# Substitutions in an antibody Fv against a Propionibacteriales glyoxalase

Target, a glyoxalase from Propionibacteriales: MNQVVHFEIVGADAARLQAYYAELFGWTYAVGDAVSPEVAAPGTYGFVQAGLNGGVAGGDSARTVIYVGVDDVGLALGHAERLGGKRVFGPLGTPGQLVIGQFTDPAGNLIGVAGSK

Starting Fv: VH: DVQLQESGPSLVKPSQTLSLTCSVTGDSIKNGLSSWIRKFPGNRLEYMGYVGPWGITNYNPSLKSRISITRDTSKNQYYLDLNSVTTEDTATYYCANNLDFYWGQGTLVTVSA VL: DIVLTQSPATLSVTPGNSVSLSCRASQSVFMGVHWYQQKSHESPRLLIKAVRTLVSGIPSRFSGSGSGTDFTLSINSVETEDFGMYFCQQSFFGPFTFGGGTKLEIK

This is the structural model for those sequences.
Amino acid sequence: MNQVVHFEIVGADAARLQAYYAELFGWTYAVGDAVSPEVAAPGTYGFVQAGLNGGVAGGDSARTVIYVGVDDVGLALGHAERLGGKRVFGPLGTPGQLVIGQFTDPAGNLIGVAGSK
Amino acid sequence: DVQLQESGPSLVKPSQTLSLTCSVTGDSIKNGLSSWIRKFPGNRLEYMGYVGPWGITNYNPSLKSRISITRDTSKNQYYLDLNSVTTEDTATYYCANNLDFYWGQGTLVTVSA
Amino acid sequence: DIVLTQSPATLSVTPGNSVSLSCRASQSVFMGVHWYQQKSHESPRLLIKAVRTLVSGIPSRFSGSGSGTDFTLSINSVETEDFGMYFCQQSFFGPFTFGGGTKLEIK
């Protein structure tokens, strides 16, 4: 059974969104660069350890994304497409370290996958 | 019971590379942040940078391309390399983990000819 | 870089009295301020994260408040083990920065 391994909350003003959740939930961030500009604008990724690791980051459109851990991101994205989903991006990243991708399910929900290849 | 321990040389000559190791016990570094911080003579603290899961990195721009922080999760260790040191890099170096919740004891590194 | 200005530089107090330590940021860092204690010959110890969240194991006589540019660490009824250096740190904008410290000493 594949598990959820990460979450992301994205909005246009990363600093303000990070401040919002810091006030609401007491979250603290390690801000830096994400693995790719496809994930977040450079320098805006606020990494948080909130039981489940996640990010609060900057981007063009507001969204919340969960990432499910898989053995092979490219294969998972292909399988998602065969089941009626649509690839958004990926695989992206460095095999052996972190590879990610995103797709929309048949209902249009944005879902991520992450793995070592 | 998480413990961090710095190791490496206590004396480095100018223009050389300062290399330090942080050894972590009691928890895995895999899902956390791995940080280096230094304290200069006169009690000024400087956050040097960190690396962590999800590709997260942040290096202090004042250190520019001189700094590299790397991890070996199989050994539960992470490393600092600081190139082209000068006497201004003389400081006590601390490793820290998980949003600076845990700190090592610190190791004094002197840069002198 | 965000400058954090701590005041006073030295604070002398008789045990049992209460004190407040100030940290001011050169621009808003929202709730991204943390407080550390460092005693002689020890490494820094995190007391409070995100302005007011007390770290597990830290005595309840410590508390934090503030937002934006003005932050305060309060110690209610100072005990002898509380003497040492106190640093604020911001982690909202890179590079992360520390204040210059406040020395809490026995009067």

Binder residues are labelled HC (heavy chain) or LC (light chain), and unlabelled residues belong to the target. Numbering is sequential along each chain.

The site centred on the target loop around Ala30, beside Tyr45 and Phe47. HC CDR-H2 covered this area, with HC Trp54 reaching a largely hydrophobic patch of His6, Tyr67, Leu98, Ile100 and Ala114. The LC faced a helix bearing Gln18, Ala19 and Glu23. All structures and binding effects here are model predictions, and experiments might show otherwise.

## HC T57I and N58G

The T57I/N58G variant's predicted affinity increased, and it became the current lead. HC Thr57 had made a backbone hydrogen bond with Asp33, and HC Asn58 had bonded to the Val31 backbone. Both bonds went and HC Ile57 only grazed Gly32, so the contacts did not explain the gain.

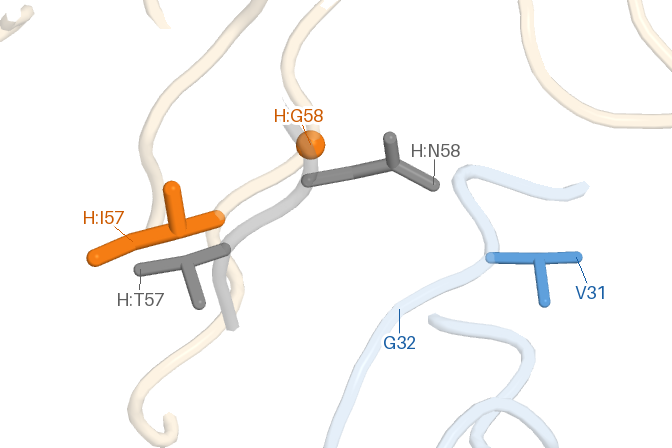
HC T57I and N58G near Val31 and Gly32, with old side chains gray, new ones orange and target residues blue. Dashes in these pictures mark polar contacts in a single prediction; some don't hold up in repeat predictions, and the text doesn't count them.

## HC L33T, P53G and W54F

With L33T, P53G and W54F, the Fv was predicted to bind far more loosely than the current lead. It had no reliable docked structure. HC Leu33 and HC Pro53 had rested against Phe47, while HC Trp54 had hydrogen-bonded to His6, Glu8 and Tyr45. Shrinking all three may have removed too much support.

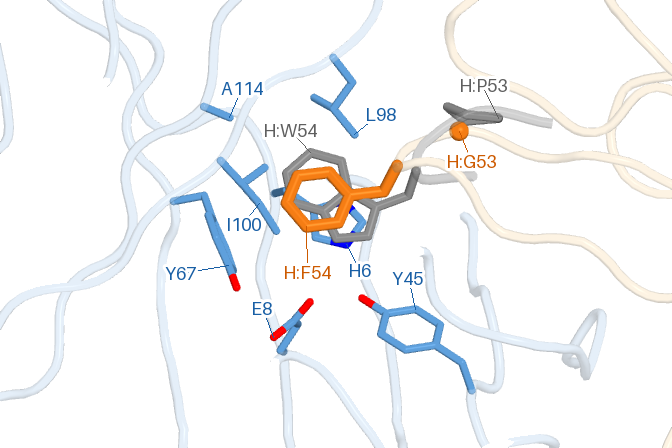
HC W54F and P53G with His6, Glu8, Tyr45 and Tyr67.

## HC W54F with LC F92L and F96W

When the binder carried HC W54F with LC F92L and F96W, its expected affinity fell sharply. LC Phe92 had lain against Gln18, Ala19 and Tyr29, and LC Phe96 against Ala30. These positions and HC 54 spanned the interface, and no dependable complex emerged to show which change mattered.

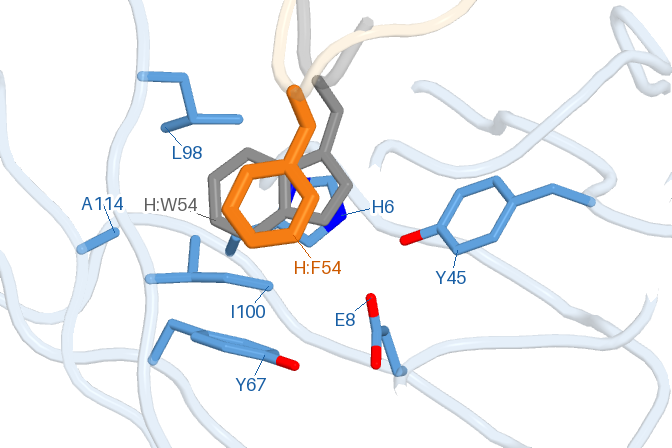
HC W54F with His6, Glu8, Tyr67 and Leu98.

## HC I56T and I57Y with LC F92V

Introducing HC I56T and I57Y with LC F92V greatly impaired predicted binding. The variant could not be placed with confidence. HC Ile56 had packed against Tyr45 and Phe47, rings that polar threonine probably suited less well, though the other substitutions could also have been responsible.

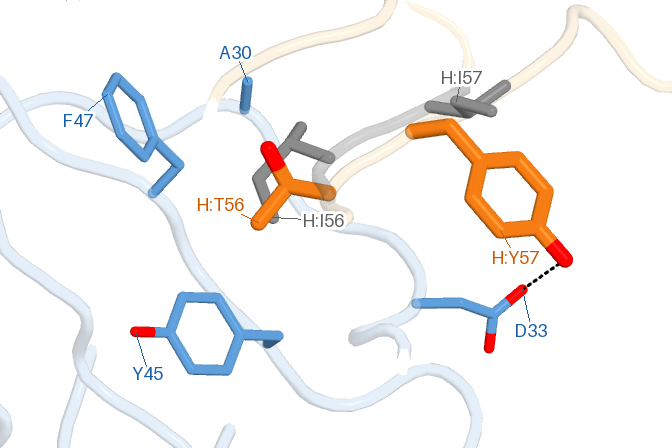
HC I56T and I57Y near Asp33, Tyr45 and Phe47.

## HC N31L, Y50H and P53A

The N31L/Y50H/P53A variant's computed affinity decreased steeply, and its position on the target was uncertain. HC Asn31 had bonded through its backbone to Gln49 and Asn53, HC Tyr50 to the Val31 backbone, and HC Pro53 had touched Phe47. Replacing the rigid proline may have loosened CDR-H2, but this was not tested alone.

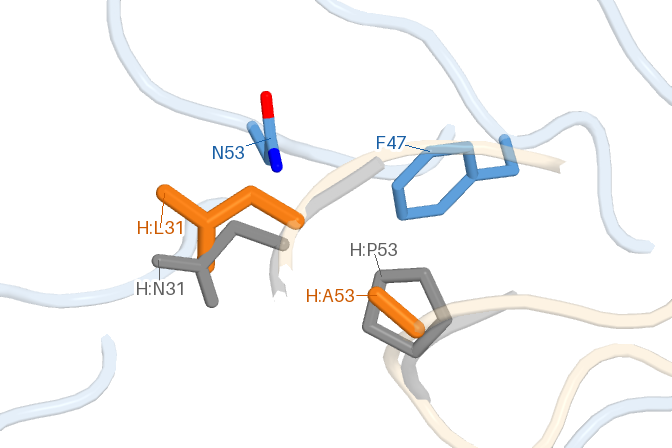
HC N31L and P53A beside Phe47 and Asn53.

## HC G55Q and I56F with LC S91G

With HC G55Q and I56F plus LC S91G, the Fv was predicted to bind more tightly, and this became the current lead. Where glycine had offered little, HC Gln55 packed against Val35 and Leu98 and hydrogen-bonded to Gln97. HC Phe56 kept the Tyr45 and Phe47 contacts and spread across Ala30, Val31 and Gly32, while HC Ile57 regained the backbone bond with Asp33. LC 91 stayed peripheral, so fuller CDR-H2 packing seemed the likeliest cause.

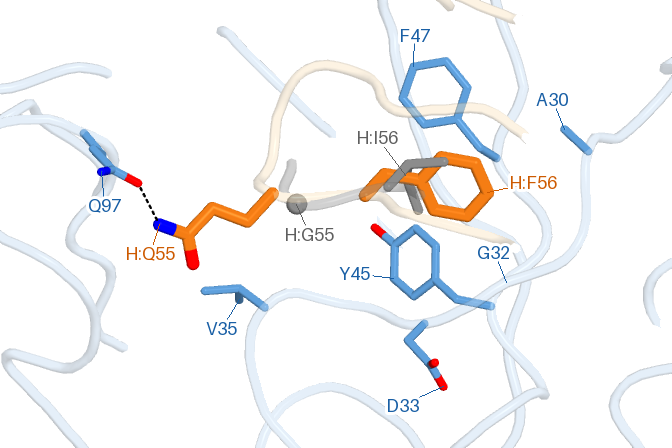
HC I56F and G55Q among Ala30, Val35, Tyr45, Phe47 and Gln97.

## HC W54F and L99M

When the binder carried W54F and L99M, its expected affinity rose, and both were kept. HC Phe54 lost the indole's hydrogen bond to Glu8 but held the same hydrophobic patch. Flexible HC Met99 reached Ala30 and Phe47, which leucine had hardly engaged in the current lead. W54F was therefore tolerable here, suggesting that its earlier results depended on the surrounding sequence.

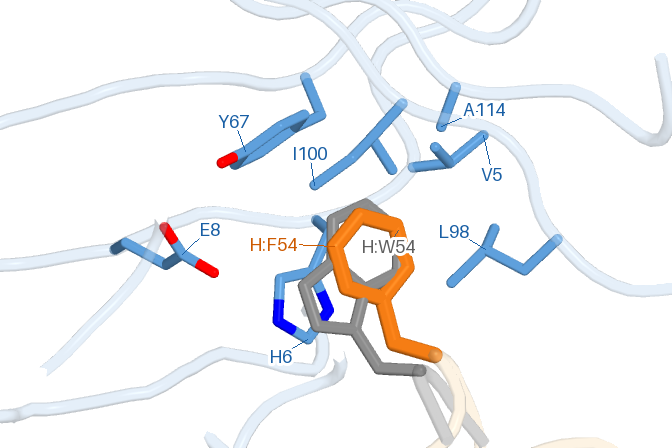
HC W54F with His6, Glu8, Tyr67, Leu98 and Ile100.

## HC Y50T with LC M31R

Introducing HC Y50T and LC M31R improved modelled binding, and both were carried forward. HC Thr50 gave up tyrosine's packing and its bond to Val31. LC Met31 had lain along Gln18, Ala19 and Ala22, whereas LC Arg31 hydrogen-bonded to the backbone of Ala22 and Glu23. Exposed carbonyls near a helix end suit arginine's positive charge, which may have outweighed the lost contacts.

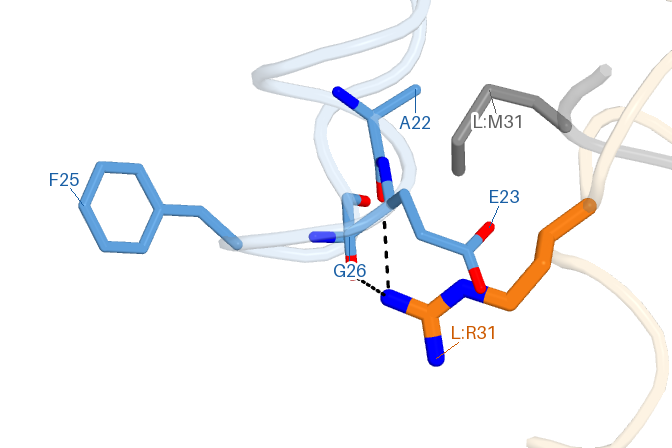
LC M31R near Ala22, Glu23 and Gly26, with the old binder overlaid on the new pose.

## HC G52A with LC F92L and F96W

Predicted affinity increased for the variant with HC G52A and LC F92L and F96W, making it the current lead. The new methyl of HC Ala52 met Phe47, and LC Leu92 kept most of phenylalanine's contacts. LC Trp96 still covered Ala30 but also packed against Tyr29 and bonded to its backbone, using an NH that phenylalanine lacks. HC Phe54 left Ala114 and gained packing and a backbone bond with Val35. The LC pair had earlier appeared in a much poorer variant, so context seemed to matter again.

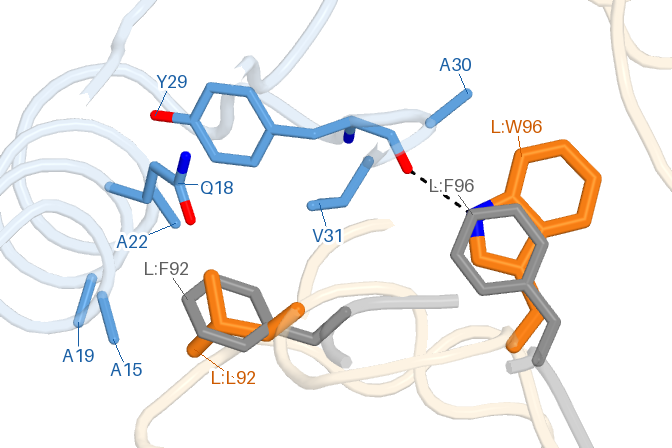
LC F92L and F96W beside Ala19, Ala22, Tyr29 and Ala30.

## LC F30A and G32A

With F30A and G32A, the Fv was computed to bind more tightly, and both joined the current lead. LC Phe30 had touched Ala19, whereas LC Ala30 sat against Ala22 and Glu23. LC Ala32 only brushed Trp27 and Thr28. LC Arg31 gained Gly26 and HC Asn98 bonded to Gln49, so removing the ring may have let the Fv settle closer.

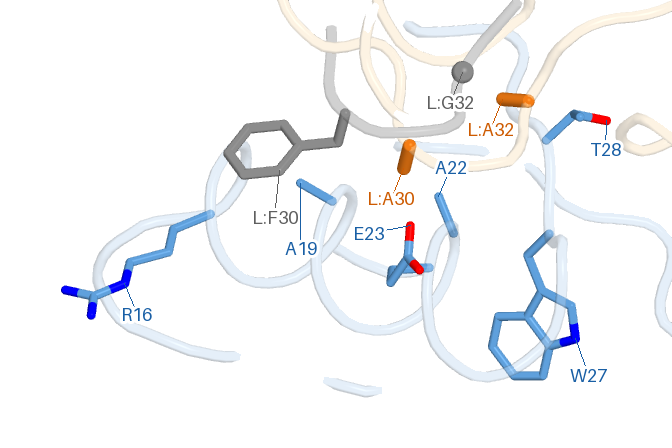
LC F30A and G32A near Ala19, Ala22, Glu23 and Thr28.

## HC L33Y and F56Y

When the binder carried L33Y and F56Y, its expected affinity fell heavily. The new hydroxyl-bearing residues bonded to target backbone, HC Tyr33 at Phe47 and HC Tyr56 at Val31. However, HC 56 lost Tyr45, HC Phe54 lost Val35, and HC Ile57 lost its bond with Asp33. The extra bulk may have pushed CDR-H2 out of register.

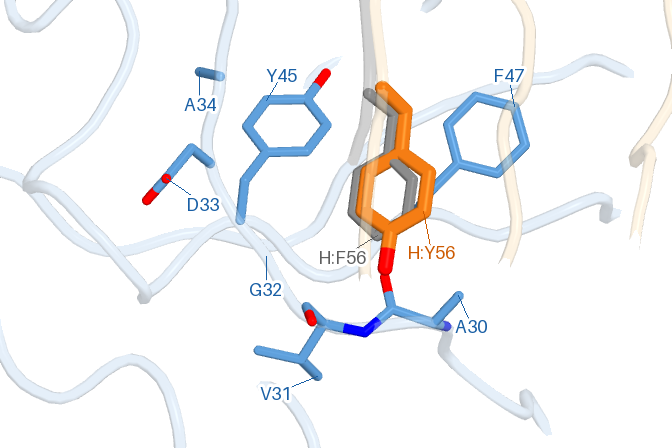
HC F56Y with Val31, Asp33, Tyr45 and Phe47.

## HC F56H and I57Y

Introducing F56H and I57Y severely impaired predicted binding. HC His56 left the surface that phenylalanine had covered, moving to Asp33 and Val35 and taking over the Asp33 backbone bond. HC Tyr57 made no lasting contact. The loop appeared to have slipped, perhaps because polar histidine suited Tyr45 and Phe47 poorly.

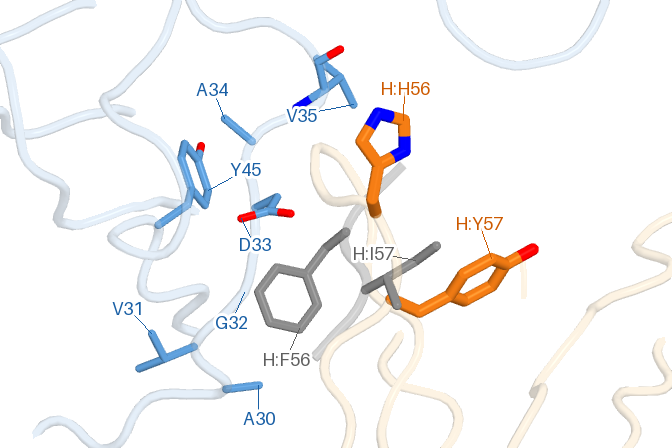
HC F56H and I57Y near Val31, Asp33, Val35 and Tyr45.

## HC Q55G with LC W96F

Modelled affinity decreased sharply for the variant with HC Q55G and LC W96F. These reversions removed the HC Gln55 bond to Gln97, most of its packing, and the LC Trp96 bond to Tyr29. The HC Phe54 contacts with Val35 and the HC Asn98 bond to Gln49 also went, suggesting that the effects spread beyond the two positions.

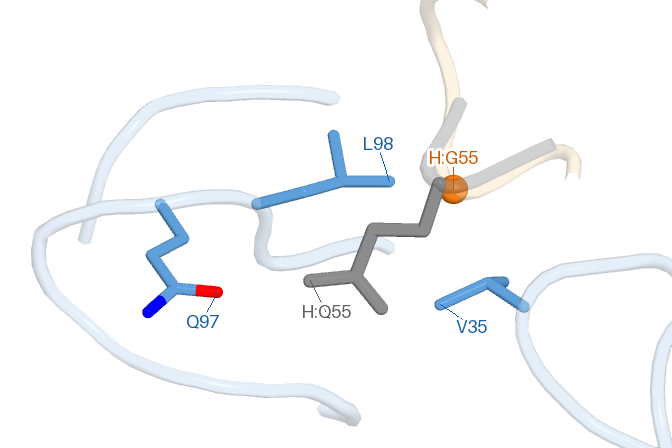
HC Q55G beside Val35, Gln97 and Leu98.

## HC L33N and F56Q

With L33N and F56Q, the Fv was predicted to bind much more loosely. HC Asn33 kept Phe47 but lost Gln49. HC Gln56 left Tyr45 and Phe47 to bond with the backbone of Asp33 and Ala34, and both HC Phe54 and HC Gln55 lost their packing against Val35. New hydrogen bonds apparently could not replace the hydrophobic contact.

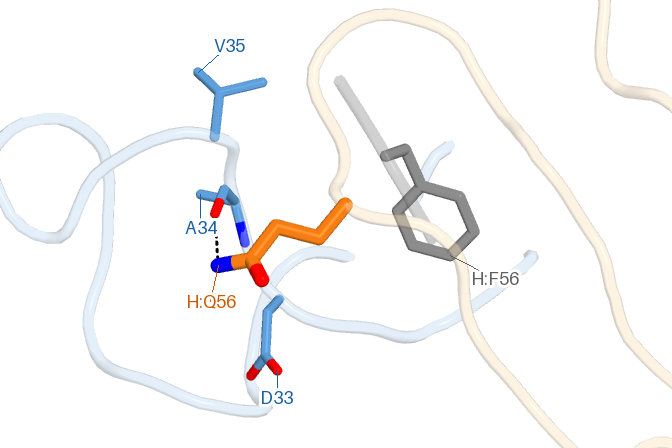
HC F56Q near Asp33, Ala34 and Val35, with the old binder overlaid on the new pose.

## HC Q55G and F101R with LC R52S

When the binder carried HC Q55G and F101R with LC R52S, its expected affinity fell, and the current lead stood. Neither HC 101 nor LC 52 held a stable contact before or after. HC Gly55 again lacked the Gln97 bond, and HC Phe54 again lost Val35. This pointed to Q55G, although indirect effects of the others remained possible.

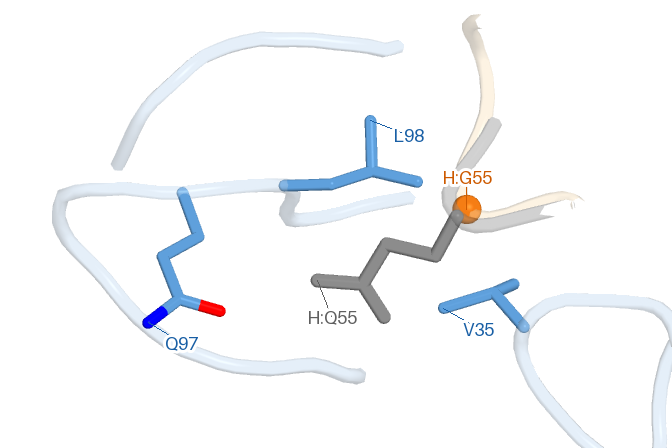
HC Q55G with Val35, Gln97 and Leu98.

## Final design and target preferences

The best design was the lead reached with LC F30A and G32A. Its interface was modelled confidently, and its predicted binding was far better than that of the starting Fv.

Final Fv: VH: DVQLQESGPSLVKPSQTLSLTCSVTGDSIKNGLSSWIRKFPGNRLEYMGTVAPFQFIGYNPSLKSRISITRDTSKNQYYLDLNSVTTEDTATYYCANNMDFYWGQGTLVTVSA VL: DIVLTQSPATLSVTPGNSVSLSCRASQSVARAVHWYQQKSHESPRLLIKAVRTLVSGIPSRFSGSGSGTDFTLSINSVETEDFGMYFCQQGLFGPWTFGGGTKLEIK

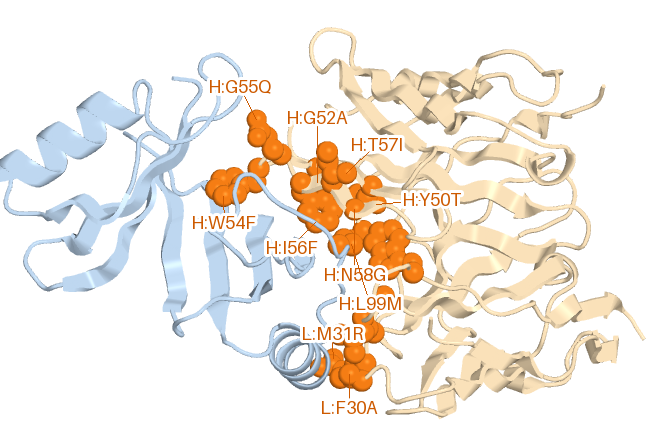
The final complex, with the target pale blue, the binder pale orange and side chains that differ from the start as orange spheres.

The predictions favored a closely packed CDR-H2: phenylalanine at HC 54 on the Tyr67/Leu98/Ile100 patch, glutamine at HC 55 reaching Gln97, and phenylalanine at HC 56 between the Ala30 loop, Tyr45 and Phe47. Nonpolar HC Leu33, Ala52 and Pro53 surrounded Phe47, while HC Asn98 and Met99 met Gln49. On the LC they favored a small residue at 30, leucine at 92, and hydrogen-bond donors for the target backbone, namely Arg31 at the helix end and Trp96 at Tyr29.

They disfavored variants with polar or hydroxyl-bearing residues at HC 33 or 56, tyrosine at HC 57, replacement of HC Pro53, or a return to glycine at HC 55. Extra hydrogen bonds did not compensate when CDR-H2 packing was disturbed. Every variant combined substitutions, so each single-position preference remains an inference.